# Designing an antibody against a Pcc1-like KEOPS subunit

The target is a Pcc1-like subunit of KEOPS, a tRNA-modifying complex, from Methanomicrobium sp.

Target sequence, possibly one domain of the protein: MKITGEISTQHTHPECVAKALDTDNMPYMKTAVRENTVVFTIESEKIRSVVATTDDYLMNLKIAQDMCEIEKDKKTAEKDRKHN

Starting antibody Fv: VH: EVQLVQSGAEVKKPGESLRISCKGSGYDFNYYYISWVRQMPGKGLEWMGRIIAYYGPANYSPSFQGHVTLSADKSISTAYLQWSSLKASDTAIYYCARYPFSRKYGEYSWGQGTLVTVSS VL: DIQMTQSPSSLSASVGDRVTITCRASQSVDSYLNWYQQKPGKAPKLLIYAASTLQSGVPSRFSGRLSGTDFTLTISSLQPEDFATYYCQQRFARPYTFGQGTKVEIK

Folding the sequences together gives this model.
């Protein structure tokens, strides 16, 4: 069995969101930006892996979305990231 | 510098409640998962679960689901591991560790551990 | 849950020896595997992440490799400070399970 999946979400700051999610560079999982959309794709032969990976992605997507709105509001986000 | 400082050792009896803490400093506490790891005397490491203060809820290993509660207070950069009713088999060292919300692997900063002893 | 099986459970070796520790996953975990070192009375320390990438500050005598679901940690020339217990951990899917550990003793 080969399972493929795609989740597309629209964001005001899609580059910020995709950058926050793209730290692990794994071969069967991708996050990309198309215009105002962040696109997550996954390919796996294991249903359980698809479920667990997708659940993790959605939790992290919510955090990334909210973080990227906060950085816009503060205008000092680059200094803050440098101190973490 | 990044630090995770855990609360001190505890000696308890079966049936008592307990909450131990893990205070983070030197980073933005809200954007890192805090995971908890158990090490029973003479045994290996067991992943218990994780929480991120910015966005509950916690995720638990099935072995610990329903037995422990993970929580966090972002106003004081502190994560908690809690039992409502301790068992003698809860005797162990408990570690907290952090990793960024966007990584499946990477740097782990670890607390120093909290020894919990549960005996009659 | 994904089970991680380490071998051997313990070993004794001399300073200068090449030591290899193996970890096998019960299913594919891709390269989402970490290696940790734990000395008595201390918290674990991350040595290797992503199967083969050395954590900052870790000596180059440590290396990791993968083949399918088999992962190895190699210490090319054992030093006295390498006396410790070593754990693998998969980070592919929750719960992020550890191997049972390998205790390395210096003769």
């Amino acid at each position: 069995m080969k399972i493929t999946g795609e989740i597309s979400t629209q964001h005001t700051h899609p580059e910020c969101v995709a950058k926050a999610l793209d730290t692990d560079n794994m071969p069967y999982m991708k996050t990309a930006v198309r215009e105002n959309t962040v696109v997550f794709t996954i390919e796996s032969e294991k249903i359980r892996s698809v479920v667990a990976t997708t659940d993790d992605y959605l939790m992290n997507l919510k955090i990334a979305q909210d973080m990227c709105e906060i950085e816009k509001d503060k205008k000092t986000a680059e200094k803050d990231r440098k101190h973490n | 510098e990044v630090q995770l400082v855990q609360s001190g050792a505890e000696v308890k009896k079966p049936g008592e409640s307990l909450r131990i803490s893990c205070k983070g400093s030197g980073y933005d506490f809200n954007y890192y998962y805090i995971s908890w790891v158990r090490q029973m005397p003479g045994k290996g490491l067991e992943w218990m679960g994780r929480i991120i203060a910015y966005y509950g809820p916690a995720n638990y290993s099935p072995s610990f689901q329903g037995h422990v509660t993970l929580s966090a207070d972002k106003s004081i950069s502190t994560a908690y591991l809690q039992w409502s009713s301790l068992k003698a088999s809860d005797t162990a060292i408990y570690y907290c560790a952090r990793y960024p919300f966007s990584r499946k692997y990477g740097e782990y900063s670890w607390g120093q551990g909290t020894l919990v002893t549960v005996s009659s | 849950d994904i089970q991680m099986t380490q071998s051997p459970s313990s070993l004794s070796a001399s300073v200068g020896d090449r030591v290899t520790i193996t970890c096998r996953a019960s299913q594919s975990v891709d390269s989402y595997l970490n290696w940790y070192q734990q000395k008595p009375g201390k918290a674990p320390k991350l040595l290797i992440y992503a199967a083969s990438t050395l954590q900052s500050g870790v000596p180059s005598r440590f290396s990791g490799r993968l083949s399918g679901t088999d992962f190895t940690l190699t210490i090319s020339s054992l030093q006295p400070e390498d006396f410790a217990t070593y754990y693998c951990q998969q980070r592919f899917a929750r719960p992020y399970t550890f191997g049972q550990g390998t205790k390395v003793e210096i003769k």

The site combines a helical face, S49 to I70, with the A20 to M29 segment and a strand edge near S44. Antibody residues are marked VH or VL, their contacts are target residues, and numbering is sequential along each chain. Every structure and binding outcome here is computed, and none is measured.

## Round 1

What follows from VH D28->L, F101->W and S102->T with VL Y32->I? In the starting design, VH D28 has no steady partner, F101 packs against N60, I63, A64 and M67 and hydrogen-bonds to N60 through its backbone, and S102 bonds to T23. VL Y32 touches M26 and Y28.

Result: Predicted affinity decreases, and no reliable pose emerges. Tryptophan may crowd the space phenylalanine fills, but the substitutions cannot be separated.

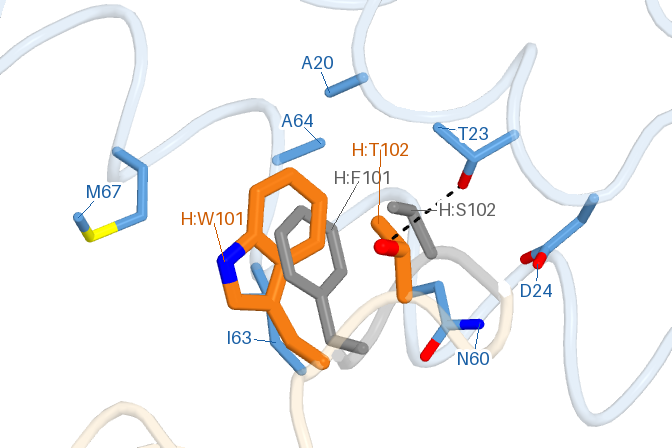
VH F101->W and S102->T near target T23, N60 and M67, with old side chains gray, new ones orange and target residues blue. In every panel, a dashed line is a polar contact in that particular model; only those that persist from model to model count as bonds in the text.

## Round 2

How do VH Y31->W, A58->T, S102->Q and K104->R fare? Y31 rests on M67, A58 has no regular contact, S102 bonds to T23, and K104 grazes D24.

Result: The variant ranks better and becomes the working design. W31 spreads across I63, D66, M67 and I70. Q102 keeps the T23 bond and reaches the A20 backbone, R104 makes a backbone hydrogen bond with D24, and T58 stays uninvolved. Broader coverage of the helix and added polar contacts plausibly share the credit.

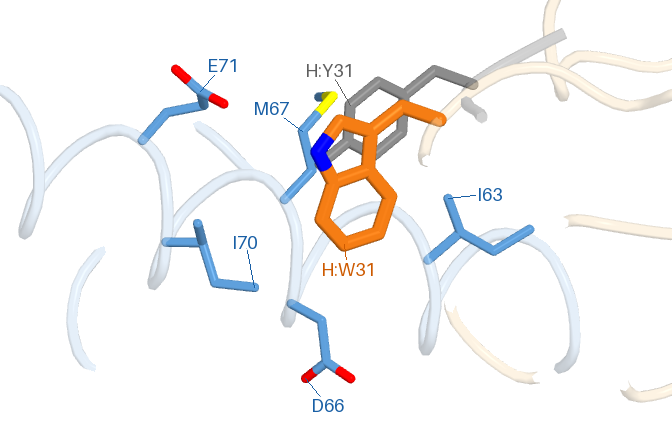
VH Y31->W beside target I63, D66, M67 and I70.

## Round 3

What about VH Y54->S and F101->P with VL D30->Q and Y32->F? VH Y54 touches I70, and F101 covers the N60 to M67 patch. VL D30 bonds to Y28, while Y32 touches M26 and bonds to the D24 backbone.

Result: The set is computed to be unfavorable, and its placement is uncertain. Proline lacks both the aromatic ring and the backbone NH of F101, making it a likely contributor.

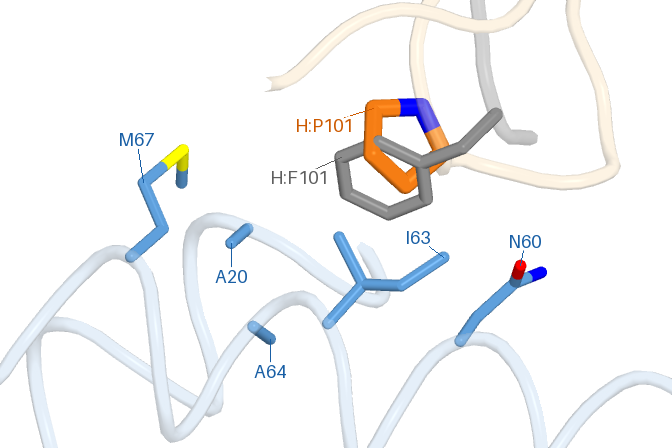
VH F101->P near target N60, I63, A64 and M67.

## Round 4

Where do VH Y55->H, R103->T and R104->G with VL F92->R lead? VH Y55 packs on K62, I63 and D66, bonding to D66 and the K62 backbone. R103 contacts D24 and T53 and forms a salt bridge with D56, while R104 holds D24. VL F92 touches S49 and A52.

Result: The set is predicted to be tolerated, with essentially no change, and is not kept. VH H55 only brushes the helix, and T103 and G104 disengage. VL R92 gains a bond to T53, which may compensate, though the contacts do not fully explain the tie.

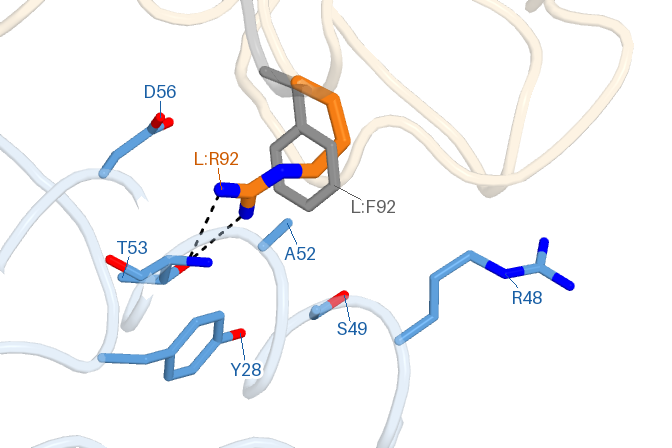
VL F92->R near target S49, A52 and T53.

## Round 5

What do VH Y33->I and Y55->K with VL A93->V do? VH Y33 lies against I63, Y55 engages K62, I63 and D66, and VL A93 skims A52.

Result: Predicted affinity decreases sharply, with no dependable pose. Two rings leave the helix together, and the new lysine may be repelled by target K62.

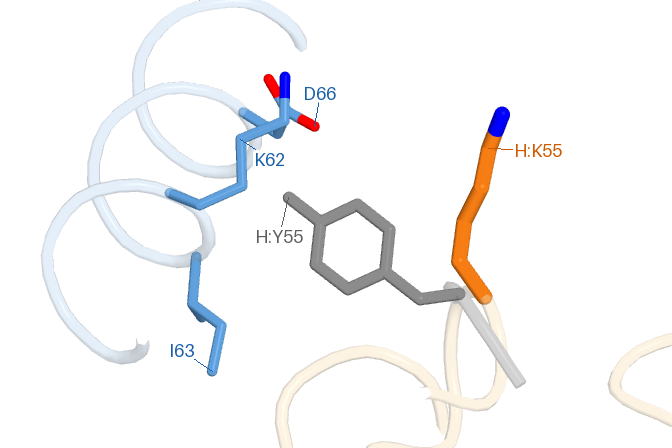
VH Y55->K, overlaid on the working design's pose, near target K62, I63 and D66.

## Round 6

How do VH W31->I, Y55->Q and R104->Y with VL S28->N compare? VH W31 and Y55 share I63 and D66, W31 also covers M67 and I70, and R104 meets D24. VL S28 bonds to K46.

Result: The variant comes out behind in the prediction, and its contacts are unresolved. Again, losing two aromatics along the helix is a plausible cause.

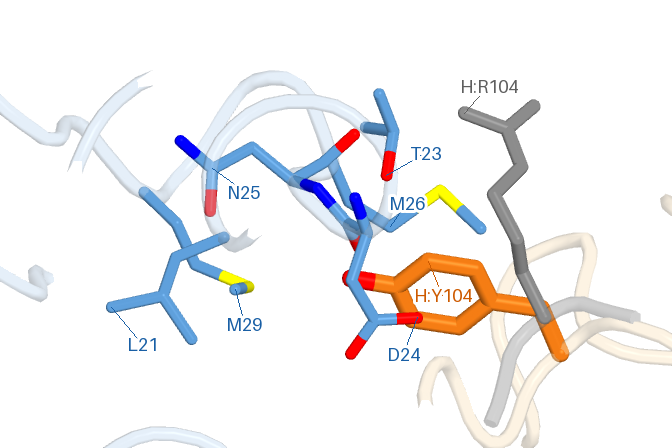
VH R104->Y, overlaid on the working design's pose, near target D24, N25 and M26.

## Round 7

What happens with VH W31->Y, Q102->L, R104->K and Y105->L? W31 spans I63 to I70, Q102 bonds to A20 and T23, R104 contacts D24, and Y105 lightly touches T23.

Result: It ranks worse, without a trustworthy pose. Two substitutions restore starting residues, and leucine cannot make glutamine's side-chain hydrogen bonds, so the gains of round 2 are probably undone.

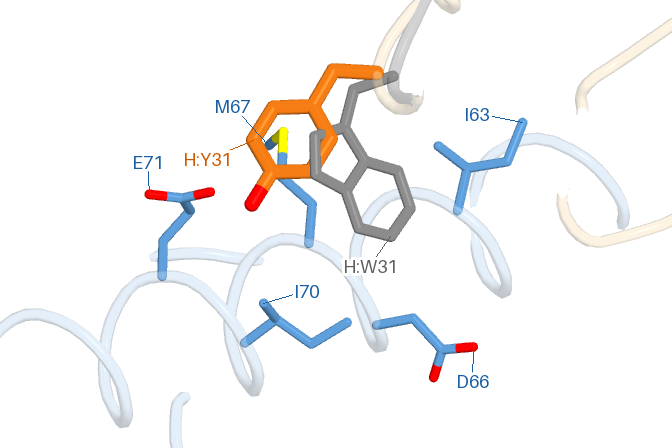
VH W31->Y, overlaid on the working design's pose, near target I63, M67 and I70.

## Round 8

What is the effect of VH Y55->E and R104->Q with VL R94->Y? VH Y55 bonds to K62 and D66, R104 sits on D24, and VL R94 forms salt bridges with D55 and D56.

Result: The combination is predicted to be damaging, and no clear pose is found. Removing two positive charges while adding a negative one may suit this aspartate-rich surface poorly.

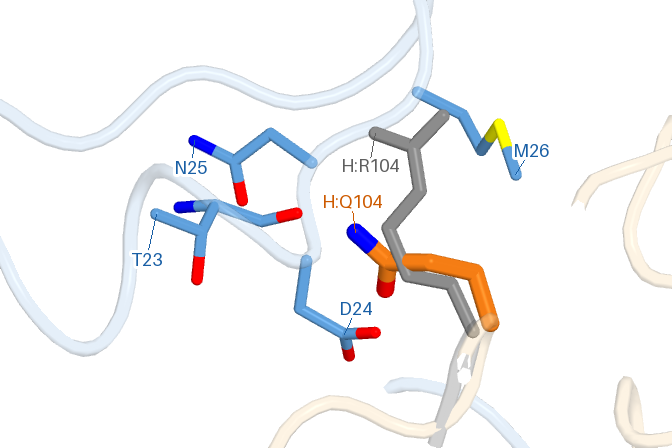
VH R104->Q, overlaid on the working design's pose, near target D24 and N25.

## Round 9

How does VH P57->D pair with VL D30->Y? VH P57 has no lasting contact, while VL D30 packs against Y28 and bonds to it.

Result: Predicted affinity increases, and both substitutions carry forward. VL Y30 packs on Y28 and bonds to S44, while VH D57 and Y55 meet M59. The added packing appears to outweigh losses that include the salt bridge from VH R50 to D56.

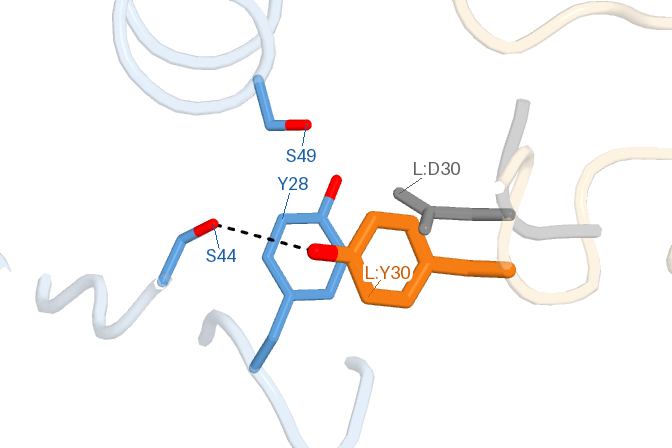
VL D30->Y near target Y28, S44 and S49.

## Round 10

What comes of VH Y55->T with VL Y32->L? VH Y55 packs on M59 and K62 and bonds to D66. VL Y32 covers M26 and Y28 and bonds to the D24 backbone.

Result: The pair ranks far worse and cannot be placed reliably. Threonine may be too short to span M59 to D66, though this round alone cannot apportion the loss.

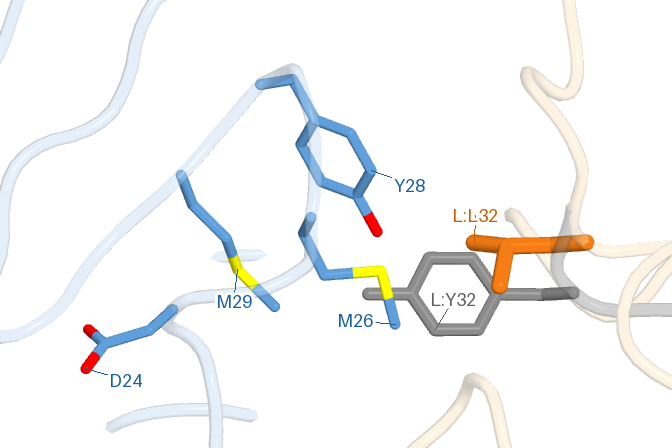
VL Y32->L near target D24, M26 and Y28.

## Round 11

Where do VL V29->I, Y32->D and R94->Q leave the design? V29 has no steady partner, Y32 contacts D24, M26 and Y28, and R94 pairs with D55 and D56.

Result: The set is computed to be favorable and becomes the working design. VL D32 bonds to Y28, Q94 bonds to D56, and I29 remains out of contact. VH Y33 and I52 gain M59, and F101 gains L21. This extra hydrophobic packing may offset the lost salt bridges.

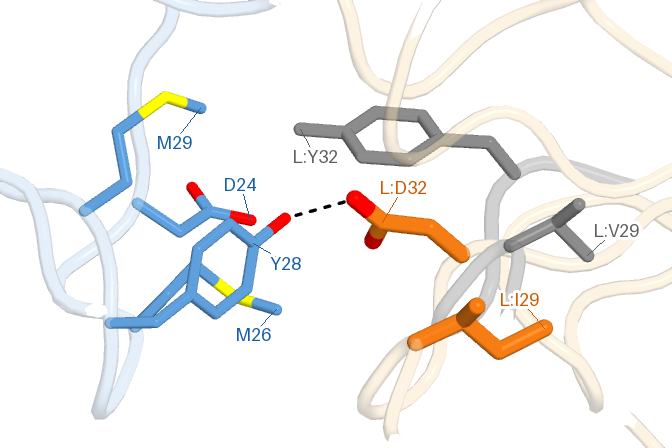
VL Y32->D and V29->I, shown with target D24, M26 and Y28.

## Round 12

What about VH R50->T, F101->W and R103->K with VL S31->E? VH R50 brushes M59. F101 sits among A20, L21, N60, I63, A64 and M67, while R103 touches M29 and pairs with D56. VL S31 grazes M26.

Result: Predicted affinity decreases. The pose shifts, and VH W101 loses L21 and the backbone bond to N60. K103 keeps D56 but not M29, T50 makes no contact, and Y33 loses N60 and I63. VL E31 only skims N25 and P27. As in round 1, tryptophan may be too bulky at VH 101.

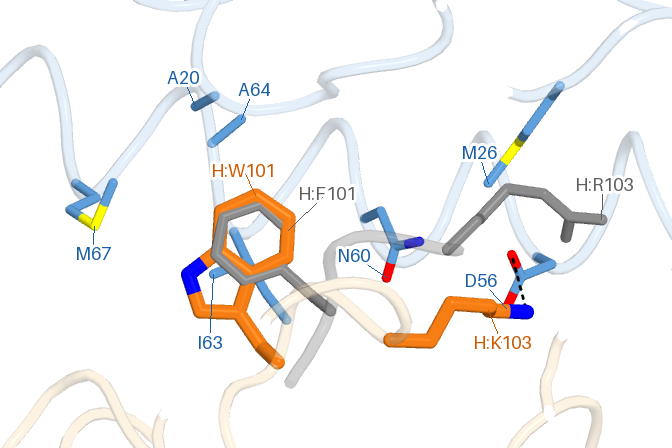
VH F101->W and R103->K near target A20, D56, N60 and M67.

## Round 13

How do VH Y55->F, D57->F and R103->Q with VL Y30->W perform? VH Y55 lines M59, K62 and I63 and bonds to D66. D57 touches M59, R103 contacts M29 and D56, and VL Y30 rests on Y28.

Result: The variant comes out far behind in the prediction, with no settled pose. Losing the hydroxyl facing D66 and the charge facing D56 may contribute, as may crowding from larger rings.

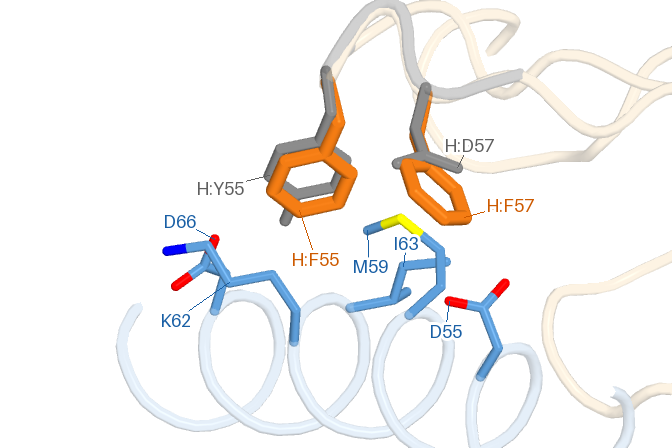
VH Y55->F and D57->F, overlaid on the working design's pose, near target M59, K62 and D66.

## Round 14

What follows from VL Y30->T and Y96->S? Y30 packs against Y28, and Y96 hydrogen-bonds to D56.

Result: The pair is predicted to be severely damaging, leaving the pose undetermined. Both substitutions keep a hydroxyl but discard a ring, which suggests that bulk or reach matters at one or both positions.

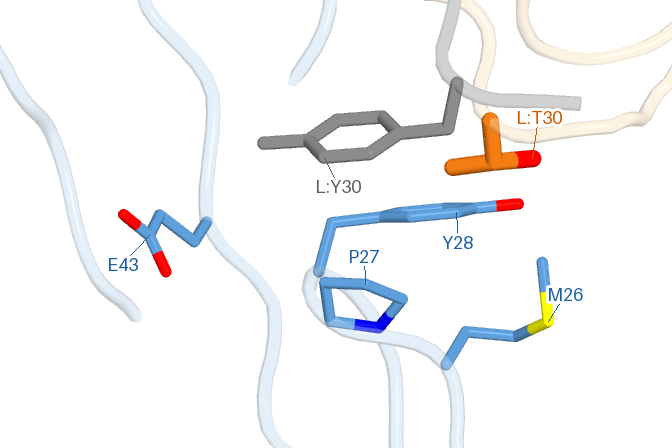
VL Y30->T, overlaid on the working design's pose, near target P27, Y28 and E43.

## Round 15

What do VH I52->W and R103->K with VL Q27->K bring? VH I52 touches M59 and I63, R103 contacts M29 and D56, and VL Q27 bonds to S49.

Result: Predicted affinity decreases steeply, and no convincing pose appears. Lysine at VH 103 keeps its salt bridge in round 12, so an oversized W52 or a disrupted S49 contact may matter more.

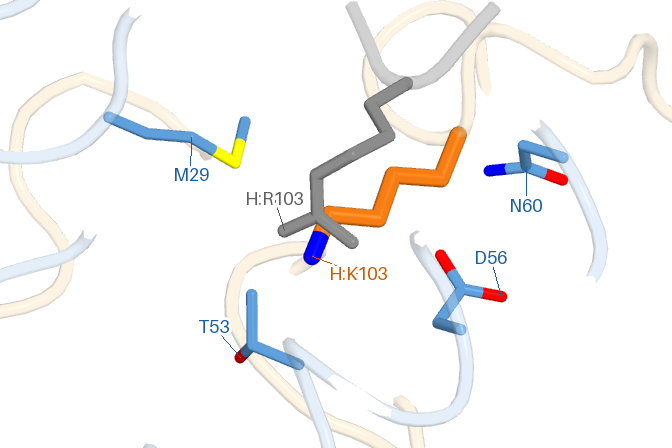
VH R103->K, overlaid on the working design's pose, near target M29 and D56.

## Round 16

How do VH N30->K and Y54->L with VL D32->L and Y96->F fare? Neither VH residue has a steady contact. VL D32 bonds to Y28, and Y96 to D56.

Result: The variant ranks better and is kept. VL L32 packs on M26 and Y28, while F96 only grazes D56. VH K30 and L54 stay clear of the target, and R104 gains N25. Leucine plausibly suits this hydrophobic patch, which points to VH Y55->T as the likelier problem in round 10, although the backgrounds differ.

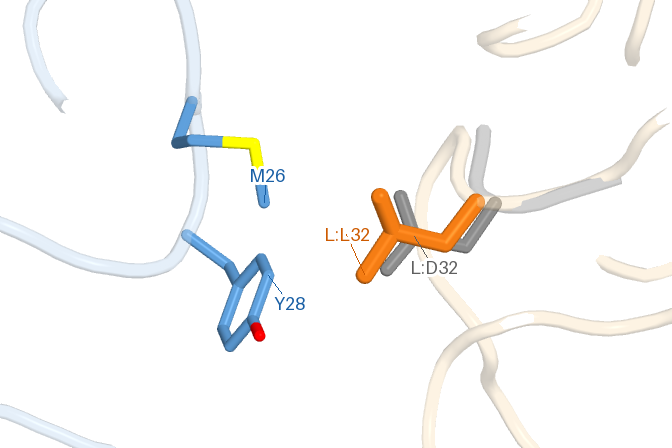
VL D32->L beside target M26 and Y28.

## What this target wants

The best design combines rounds 2, 9, 11 and 16. It ranks far better than the start and has a confidently predicted interface.

Final sequence: VH: EVQLVQSGAEVKKPGESLRISCKGSGYDFKWYYISWVRQMPGKGLEWMGRIIALYGDTNYSPSFQGHVTLSADKSISTAYLQWSSLKASDTAIYYCARYPFQRRYGEYSWGQGTLVTVSS VL: DIQMTQSPSSLSASVGDRVTITCRASQSIYSLLNWYQQKPGKAPKLLIYAASTLQSGVPSRFSGRLSGTDFTLTISSLQPEDFATYYCQQRFAQPFTFGQGTKVEIK

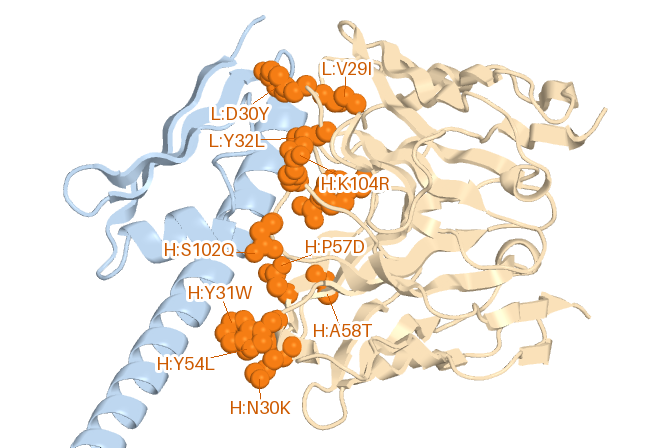
The final complex, with the target pale blue, the binder pale orange and side chains that differ from the start as orange spheres.

The predictions favor aromatic and hydrophobic coverage of the helix from M59 to I70. VH W31 covers its far end, Y33 and I52 meet M59 and I63, and F101 fits between the helix and target A20 and L21. VH Y55 supplies both a ring and a bond to D66, and only the set containing histidine there holds level.

Beside the helix, the predictions favor VL Y30 and L32 against target Y28 and M26, with polar VH Q102 and R104 along A20 to N25. Target D56 pairs with VH R103, but not every polar contact appears necessary: neutral VL Q94 and hydroxyl-free F96 both serve.

The predictions discourage tryptophan or proline at VH 101, nonaromatic residues at VH 55, extra bulk at VH 52, and shrinking VL 30 and 96 together. Because every round combines substitutions, these preferences for individual positions remain inferences.